Mutations in an antibody Fv modelled against an HPr family phosphocarrier protein

The surface covered by the binder was a largely helical face of an HPr family phosphocarrier protein from Eubacteriales, where small and hydrophobic side chains lay between exposed arginines. All structures and binding effects described here, however believable, were computed and not measured.

Target sequence: MIKTQVDLRNHNIIGRERAALIASTASRFQSTLTLERDGIVLNLKSMIGLLSQTIPKDGQIWVVADGVDEKDATEAVMKVLQL

Starting antibody Fv: VH: EVQLVESGGGLIQPGGSLRLSCVVSGFTVSSYIMSWIRQAPGKGLEWVSVIWIDGYTDYADSVKGRFTISRDSSQNTLYLQMNSLRAEDTAVYYCARRAGSRLAWGQGTLVTVSS VL: DIQMTQSPSPLSASVGDRVTITCQASQDIFSFLNWYQQKPGKAPKLLIHDATKLEAGVPSRFSGSGSGTDFTFTISSLQPEDIATYYCQQNLWVRVTFGGGTKVEIK

Modelled complex:
């Protein structure tokens, strides 16, 4: 399991195009991929979840990857989250 | 063994409707991102529609409002409902499963839209 | 949408020739590019995934290289059974897009 802090304070609300890119990228990997803050968990592979935008973007937010490809998954997801 | 088998293609007049089926085996249809991809005779490959694992759907602009992708987990089948068919919809339609970096393809079903 | 520009199309070569096909993406797709072979009347067959990774059972004369926006597919020594149309496909977005195809023919 890899847990990586990410700063999303300078990013806009996740719209349909950005959600599709994030979820498409995350869905390439076998590892579970979540965005987490203080017990709130957002599945990075879920279009419906990403479009709900339930995680506040200020403060400490973590990308959590767990699985056989967790290193590659983390690298790819971090790139598209920070676009 | 992963298999995808398309059916329901045929000859139809413009304005008509067809429903394509893709029976899958070796996996559960709702556990993967599933797509329809088409190829007009002598032309390249064109994405048509996708259904995400969570049920979210999307369509190419050329078919939006006329085509509907759906799935039935109890029958392990992906569907494409095609309404208001046009001559430019003539193509072989492929069912595809996205698994990681790979697409697995069926053999396709031919849809011909002609007067 | 991510546009894929593929060249050449068509291509004529002799048995034993080195064949090179290029593919350019309209934006950075990292290494998320696949190469397919399609013979008449058949579905596309995956040869290479993630730009460079050969599928099981695919002969070693096929190879891929590149990343970002520029990708290359090579047949090191063209064989008669390699007559087909070859497509690149980006796999970054679920709205997958394909190059226009390269029909490879024997002179």
């Amino acid at each position: 399991m890899i847990k990586t802090q990410v700063d999303l304070r300078n990013h806009n609300i996740i719209g349909r195009e950005r959600a599709a890119l994030i979820a498409s990228t995350a869905s390439r990997f076998q590892s579970t991929l979540t965005l987490e803050r203080d017990g709130i968990v957002l599945n990075l592979k879920s279009m419906i979840g990403l479009l709900s935008q339930t995680i506040p973007k200020d403060g400490q937010i973590w990308v959590v990857a767990d699985g056989v490809d967790e290193k590659d998954a983390t690298e790819a997801v971090m790139k598209v989250l920070q676009l | 063994e992963v298999q995808l088998v398309e059916s329901g293609g045929g000859l139809i007049q413009p304005g008509g409707s067809l429903r394509l089926s893709c029976v899958v085996s070796g996996f559960t249809v709702s556990s993967y991102i599933m797509s329809w991809i088409r190829q007009a005779p002598g032309k390249g490959l064109e994405w048509v529609s996708v259904i995400w694992i969570d049920g979210y759907t999307d369509y190419a602009d050329s078919v939006k409002g006329r085509f509907t992708i759906s799935r039935d987990s109890s029958q392990n089948t992906l569907y494409l409902q095609m309404n208001s068919l046009r001559a430019e919809d003539t193509a072989v339609y492929y069912c595809a499963r996205r698994a990681g970096s790979r697409l697995a393809w069926g053999q396709g079903t031919l849809v011909t839209v002609s007067s | 949408d991510i546009q894929m520009t593929q060249s050449p199309s068509p291509l004529s070569a002799s048995v034993g020739d080195r064949v090179t096909i290029t593919c350019q993406a309209s934006q950075d797709i990292f290494s998320f590019l696949n190469w397919y072979q399609q013979k008449p009347g058949k579905a596309p067959k995956l040869l290479i995934h993630d730009a460079t990774k050969l599928e099981a059972g695919v002969p070693s004369r096929f190879s891929g290289s590149g990343s970002g926006t520029d990708f290359t597919f090579t047949i090191s020594s063209l064989q008669p059974e390699d007559i087909a149309t070859y497509y690149c496909q980006q796999n970054l977005w679920v709205r997958v897009t394909f190059g226009g195809g390269t029909k490879v023919e024997i002179k």

Residues are numbered sequentially along each chain, not by an antibody scheme. In the starting model, heavy-chain CDR-H2 covered target Ala20, Ala23, Ser24 and the stretch from Ser46 to Leu51, and reached target Arg16. Light-chain CDR-L3 lay over target Glu17, Leu21 and Ser24, and both chains approached target Arg28. Each step was built on, and compared with, the best design so far.

Step 1 changed heavy-chain Trp52 to Phe, light-chain Phe32 to Tyr and light-chain Arg95 to Pro. Trp52 had rested on target Ala20, Ala23, Ser24 and Met47, Phe32 on target Arg28, and Arg95 near target Arg16. The calculation favored the variant, which became the best design so far. Both new rings kept their partners, Pro95 made no lasting contact, and heavy-chain Ile33 and Ile53 gained packing on target Ser27. Heavy-chain Arg98 lost its hydrogen bonds to target Ser24, and light-chain Asp50 its salt bridge to Arg28. Relief of repulsion with Arg16 may have helped, but no mutation was tested alone.

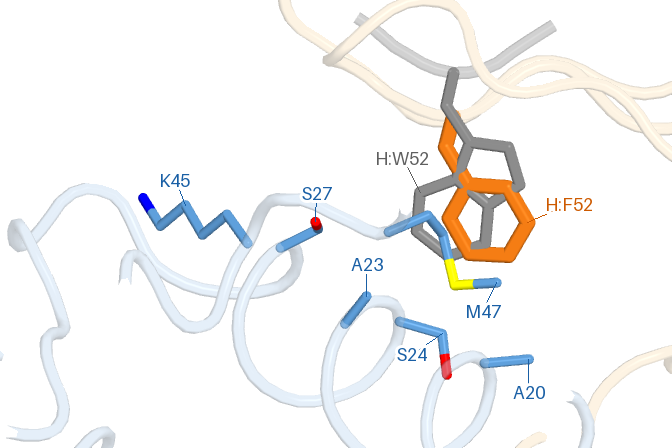
Heavy-chain Trp52 to Phe near target Ala20, Ala23, Ser24 and Met47, with the old side chain in gray, the new in orange and target residues in blue. In every panel, a dashed line is a polar contact in that particular model; only those that persist from model to model count as bonds in the text.

Step 2 changed heavy-chain Ile33 to Pro, at a CDR-H1 position that touched target Ser24 and Ser27. The result was expected to be a much weaker binder and was dropped. No reliable complex emerged. Proline may have removed useful packing or distorted the local backbone.

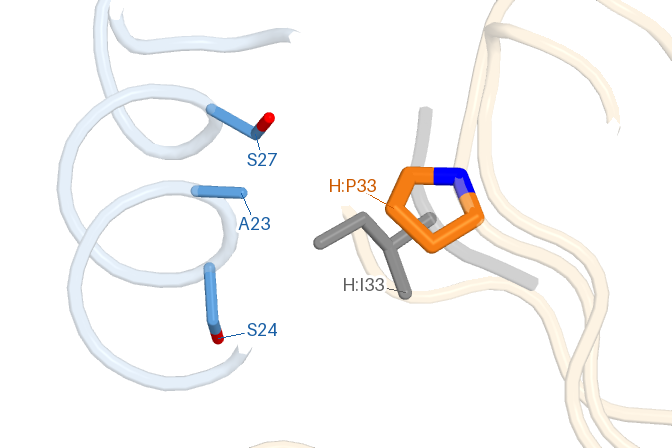
Heavy-chain Ile33 to Pro near target Ala23, Ser24 and Ser27.

In step 3, the mutation was light-chain Phe30 to Leu in CDR-L1, where the ring had lain against target Lys79 and Leu83. The calculation was indifferent, and Phe30 stayed. Leucine reached Lys79 but not Leu83, suggesting that the latter contact contributed little.

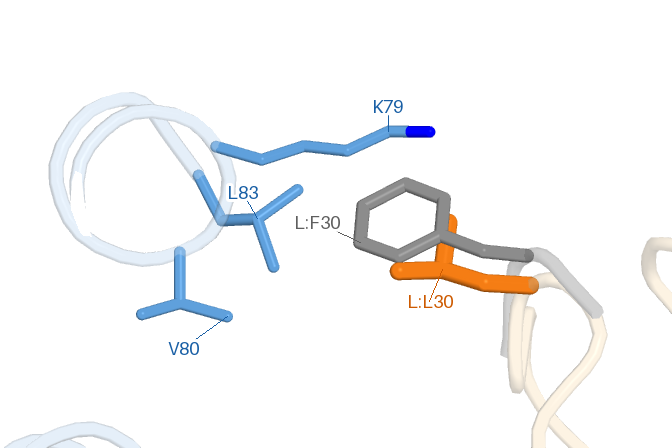
Light-chain Phe30 to Leu near target Lys79, Val80 and Leu83.

Step 4 changed light-chain Leu92 to Pro, at a CDR-L3 position that packed against target Leu21. This was disfavored by the calculation and set aside. Pro92 formed a backbone hydrogen bond to target Ser24 but left Leu21, and neighboring Asn91 lost its backbone bond to target Arg28. Gains elsewhere, including the return of the light-chain Asp50 salt bridge, evidently did not offset these losses.

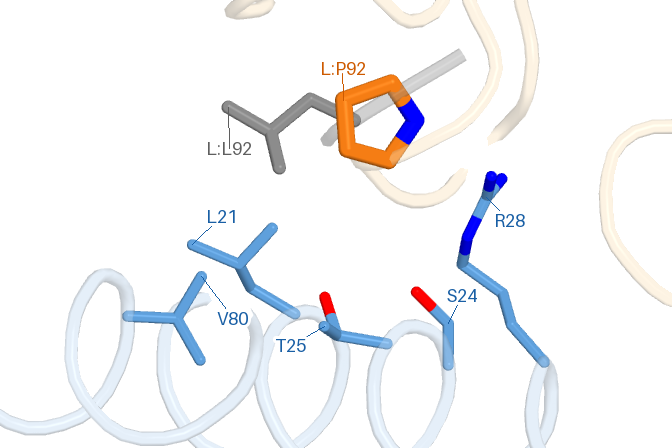
Light-chain Leu92 to Pro near target Leu21, Ser24 and Arg28.

Step 5 changed light-chain Asn91 to Asp; the asparagine had held target Arg28 through a backbone hydrogen bond. The variant was expected to be a stronger binder and was carried forward. Asp91 kept that bond and added a salt bridge to Arg28, while heavy-chain Arg98 regained its bonds to target Ser24. Aspartate has nearly the shape of asparagine, so it probably supplied a complementary charge at little steric cost.

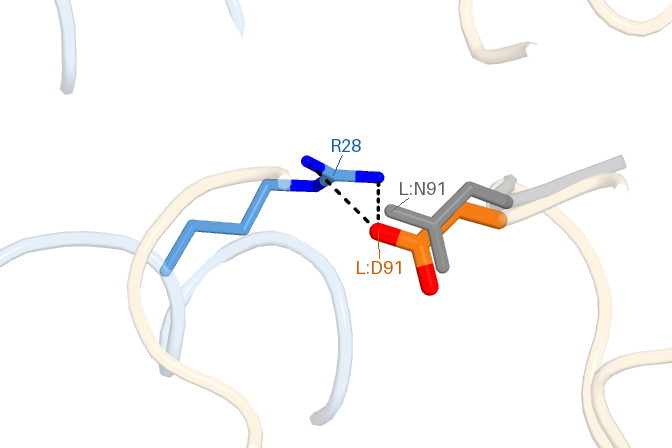
Light-chain Asn91 to Asp beside target Arg28.

Step 6 tried light-chain Phe30 to Leu on this new background, where the ring still touched target Lys79 and Leu83. Predicted binding was about the same, and the mutation was not kept. Leucine again contacted Lys79 alone, apparently at no cost.

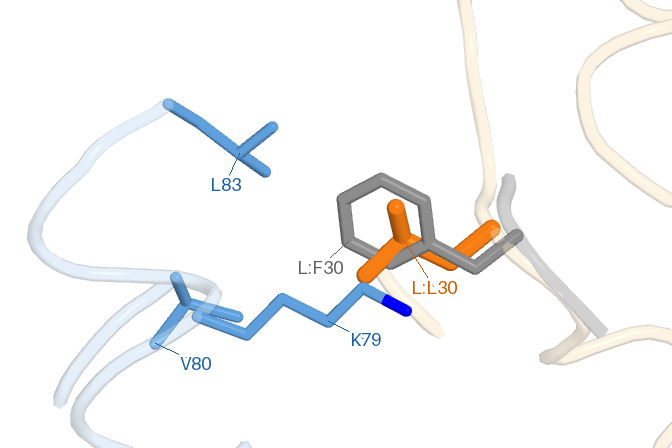
Light-chain Phe30 to Leu beside target Lys79, Val80 and Leu83.

Step 7 combined heavy-chain Tyr56 to Asn, Asp58 to Gln and Gly100 to Asp with light-chain Tyr32 to Lys. Tyr56 had hydrogen-bonded to target Arg16 and covered target Met47, Ile48 and Leu51, and Asp58 had formed a salt bridge with Arg16. The Gly100 backbone and the Tyr32 ring had both met target Arg28. The calculation strongly disfavored the set, which was discarded. The binder could not be placed with confidence. Lost hydrophobic cover, a lost salt bridge and a lysine beside Arg28 were all possible causes.

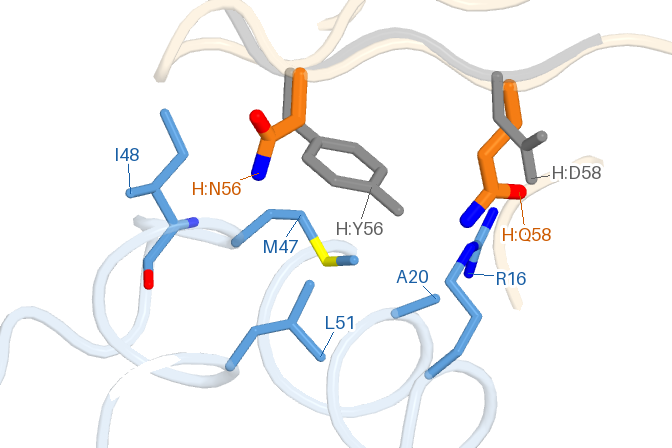
Heavy-chain Tyr56 to Asn and Asp58 to Gln, overlaid on the earlier pose, near target Arg16, Met47, Ile48 and Leu51.

In step 8, light-chain Phe30 to Ala removed the ring that lay on target Lys79 and Leu83. The calculation showed no real preference, so Phe30 remained. Alanine made no persistent contact with the target, which implied that packing here was dispensable.

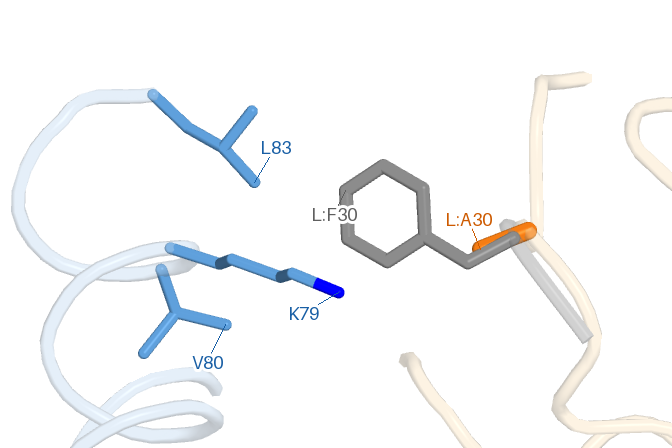
Light-chain Phe30 to Ala near target Lys79, Val80 and Leu83.

Step 9 brought together heavy-chain Phe52 to Leu, heavy-chain Asp54 to Met and light-chain Trp93 to Gln. Phe52 had covered the patch around target Ala20 and Met47, and Trp93 had lain on target Glu17 and Leu21. Asp54 had hydrogen-bonded to target Ser46 and the backbone of Met47 and Ile48. A much weaker binder was expected, and the variant was rejected. Its placement was unreliable. Methionine cannot mimic a carboxylate's hydrogen bonds, but the removal of the aromatic rings could equally have been responsible.

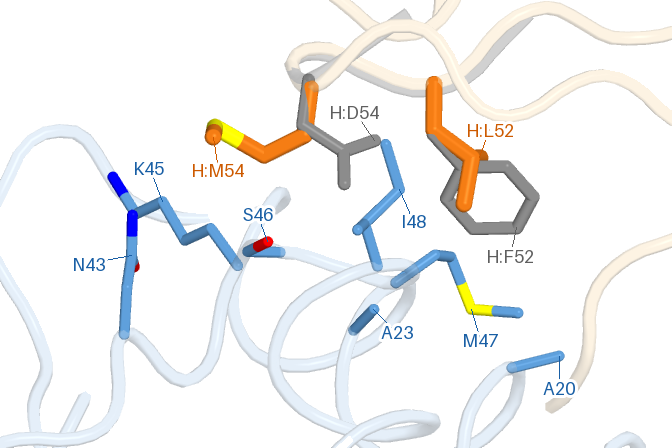
Heavy-chain Asp54 to Met and Phe52 to Leu, overlaid on the earlier pose, near target Ala20, Ala23, Ser46, Met47 and Ile48.

Step 10 changed heavy-chain Ile53 to Val, at a CDR-H2 position in contact with target Ser27. The mutation was disfavored by the calculation and not retained. Valine, shorter by one carbon, no longer held that contact, so reach seemed to matter.

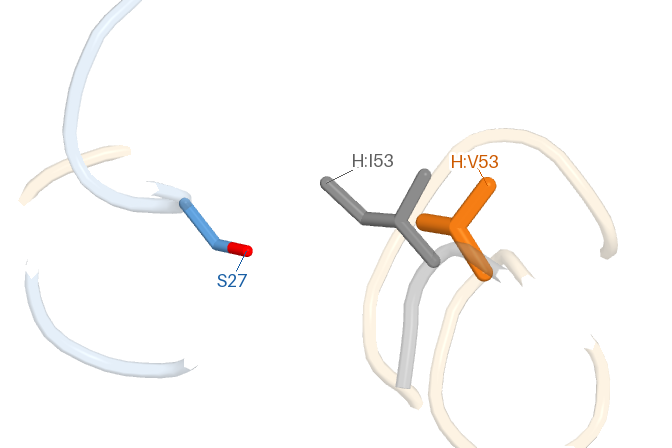
Heavy-chain Ile53 to Val beside target Ser27.

In step 11, heavy-chain Ile33 to Asn put an amide where isoleucine had packed on target Ser24 and Ser27. The variant was expected to bind far more weakly, and Ile33 stayed. Asn33 only grazed Ser27, and heavy-chain Phe52 lost contact with target Ala20. Although the partners were serines, the site appeared to need nonpolar bulk, perhaps also to support Phe52.

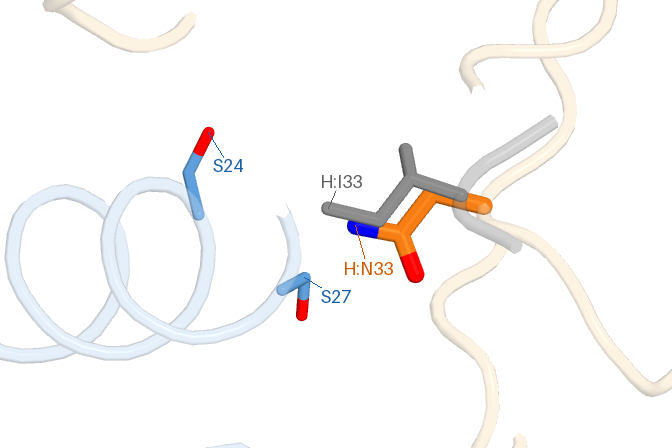
Heavy-chain Ile33 to Asn near target Ser24 and Ser27.

Step 12 changed light-chain Asp91 to Ser, at the position holding target Arg28 by both a backbone bond and a salt bridge. The calculation strongly disfavored it, and Asp91 was retained. Only the backbone bond survived, the binder shifted, and heavy-chain Arg98 lost its hold on target Ser24 and Arg28. Together with step 5, this pointed to the negative charge as an anchor.

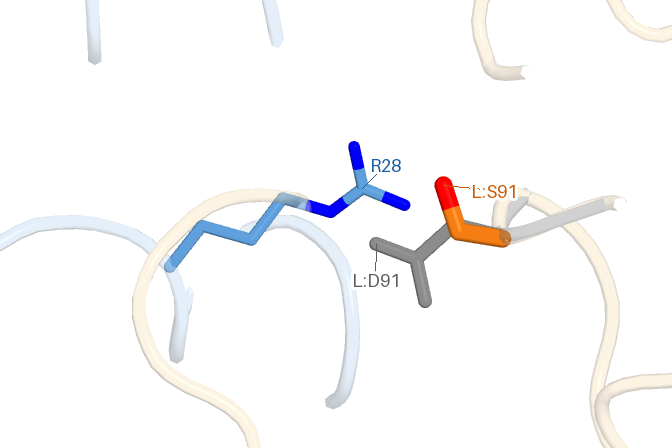
Light-chain Asp91 to Ser beside target Arg28.

Step 13 made the heavy-chain mutations Ile53 to Thr, Asp54 to Arg, Asp58 to Val and Arg98 to Gly. The old residues had engaged, respectively, target Ser27, Ser46 through Ile48, Arg16, and Ser24 with Arg28. This design was expected to be a much weaker binder and was abandoned. It docked differently, with Arg54 bonded to the backbone of target Ile14 and Leu51 and Thr53 brushing target Ser52. Val58 merely packed on Arg16, and Gly98 had no stable partner. Losing both carboxylates may have unseated CDR-H2, though the individual effects were unresolved.

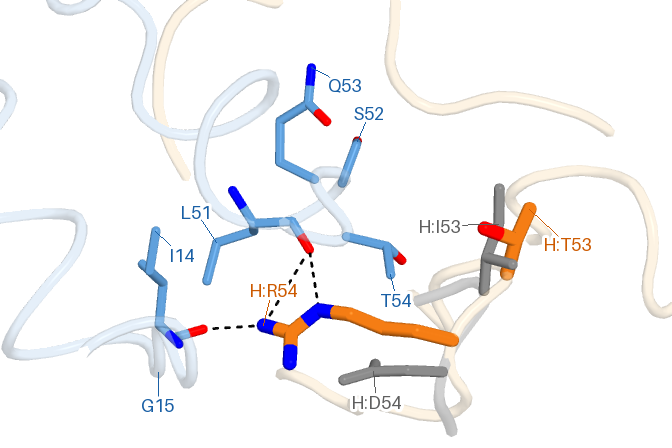
Heavy-chain Asp54 to Arg and Ile53 to Thr, with the old binder overlaid on the new pose, near target Ile14, Leu51 and Ser52.

Step 14 combined heavy-chain Ile33 to Val and Arg98 to Ala with light-chain Phe30 to Leu and Tyr32 to Phe. Ile33 had touched target Ser24 and Ser27, Arg98 target Ser24 and Arg28, Phe30 target Lys79 and Leu83, and Tyr32 target Arg28. The combination was heavily disfavored by the calculation and dropped. Phe32 stayed on Arg28, but Val33 and Leu30 made only glancing contacts and Ala98 no steady one. Since Leu30 alone had been neutral, suspicion fell on the others, including the shortening at the sensitive position 33.

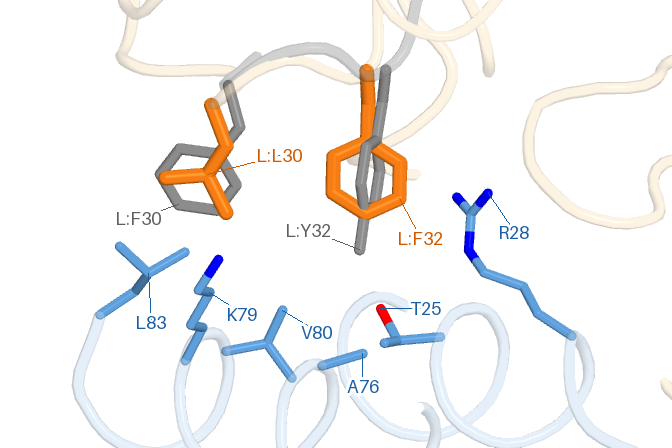
Light-chain Phe30 to Leu and Tyr32 to Phe near target Arg28, Lys79 and Leu83.

Step 15 changed heavy-chain Tyr32 to Arg, Phe52 to Glu and Asp58 to Gly. This tyrosine had only skimmed target Gln30, whereas Phe52 had covered target Ala20, Ala23, Ser24 and Met47, and Asp58 had paired with target Arg16. Far weaker binding was expected, and the mutations were discarded. No dependable arrangement was found. A charge on a mostly nonpolar patch and the removal of a salt bridge were plausible, inseparable causes.

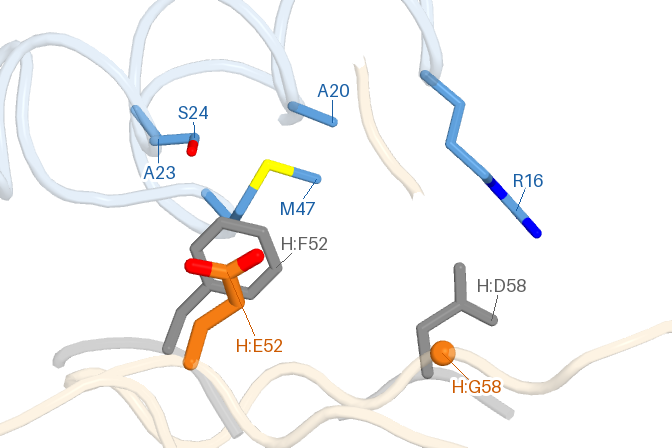
Heavy-chain Phe52 to Glu and Asp58 to Gly near target Arg16, Ala20, Ala23, Ser24 and Met47.

Step 16 made the light-chain mutations Phe30 to Leu, Ser31 to Lys, Glu55 to Gln and Val94 to Glu. Phe30 had touched target Lys79 and Leu83, and Val94 target Ala20; the other two had no regular partner. The variant was favored by the calculation and became the best design so far. Leu30 kept Lys79, Lys31 and Gln55 stayed clear of the target, and Glu94 packed on both Ala20 and Ser24. Heavy-chain Ala99 met target Arg28, while heavy-chain Arg98 lost both its bonds to Ser24 and its like-charge approach to Arg28. Broader packing and reduced repulsion may have contributed, but no single mutation could be credited.

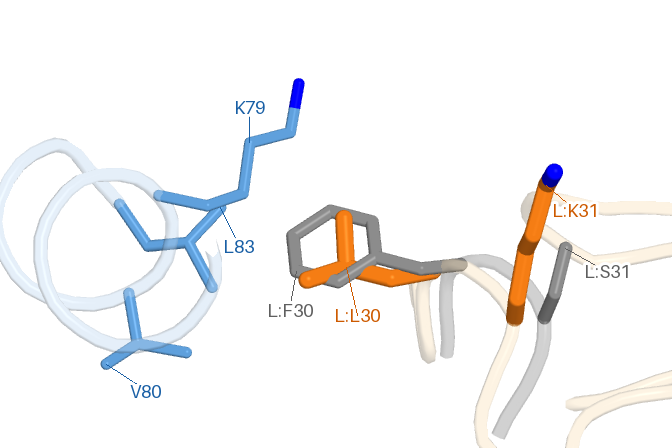
Light-chain Phe30 to Leu and Ser31 to Lys near target Lys79, Val80 and Leu83.

Step 17 combined heavy-chain Val29 to Ile and Tyr56 to Phe with light-chain Asp91 to Gly and Glu94 to Val. Val29 had no steady partner, Tyr56 had bonded to target Arg16 and covered the Met47 patch, Asp91 had held target Arg28, and Glu94 had touched target Ala20 and Ser24. The outcome was expected to be a much weaker binder and was not kept. Phe56 preserved the packing without the hydrogen bond, Val94 touched only Ala20, and neither Ile29 nor Gly91 engaged the target. Several heavy-chain contacts also lapsed. Given step 12, losing Asp91 was a likely contributor.

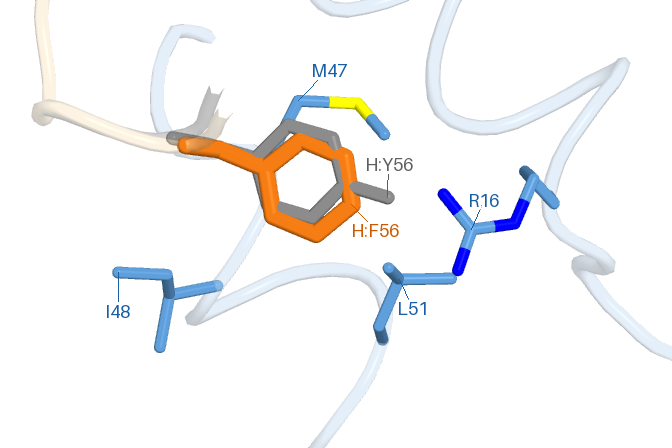
Heavy-chain Tyr56 to Phe near target Arg16, Met47, Ile48 and Leu51.

Step 18 combined heavy-chain Tyr56 to His and Arg102 to Ile with light-chain Tyr32 to Leu and Trp93 to Leu. Tyr56 had spanned target Arg16 and the Met47 patch, and Arg102 had bonded to the backbone of target Arg28 and touched target Gln30. Tyr32 had lain on Arg28, and Trp93 on target Glu17 and Leu21. The calculation strongly disfavored the variant, and it was set aside. It yielded no trustworthy complex, possibly because large contacting side chains shrank across the interface at once.

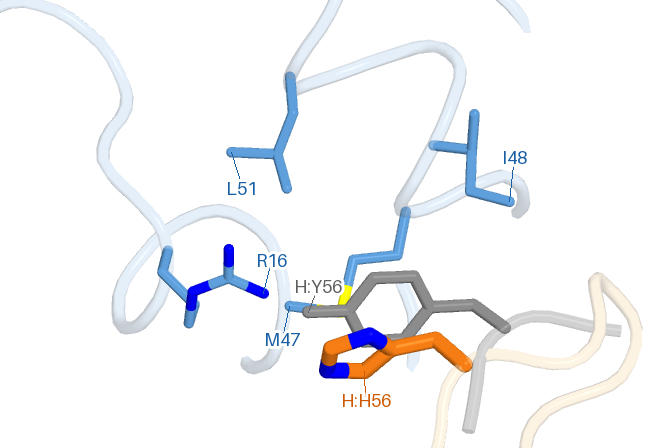
Heavy-chain Tyr56 to His near target Arg16, Met47, Ile48 and Leu51.

The best design overall came from step 16. It had a confidently modelled interface and was expected to be a much stronger binder than the start. It carried heavy-chain Phe52 and light-chain Leu30, Lys31, Tyr32, Gln55, Asp91, Glu94 and Pro95.

Final antibody Fv: VH: EVQLVESGGGLIQPGGSLRLSCVVSGFTVSSYIMSWIRQAPGKGLEWVSVIFIDGYTDYADSVKGRFTISRDSSQNTLYLQMNSLRAEDTAVYYCARRAGSRLAWGQGTLVTVSS VL: DIQMTQSPSPLSASVGDRVTITCQASQDILKYLNWYQQKPGKAPKLLIHDATKLQAGVPSRFSGSGSGTDFTFTISSLQPEDIATYYCQQDLWEPVTFGGGTKVEIK

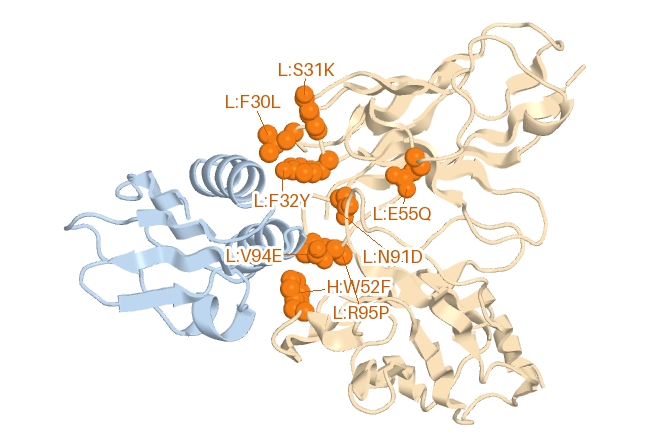
The final complex, with the target in pale blue, the binder in pale orange and side chains that differ from the start as orange spheres.

The predictions most clearly favored a carboxylate at light-chain 91 facing target Arg28, isoleucines at heavy-chain 33 and 53 against target Ser27, and leucine over proline at light-chain 92 on target Leu21. Light-chain 30 tolerated large and small nonpolar residues. On evidence from combined mutations only, they also favored aromatic rings at heavy-chain 52 and 56 around target Met47, at light-chain 32 on Arg28 and at light-chain 93 on Leu21, with aspartates at heavy-chain 54 for the target Ser46 region and 58 for target Arg16. They argued against shortening the isoleucines, putting proline or asparagine at heavy-chain 33, removing the acids facing the target's arginines, or stripping several aromatic contacts together.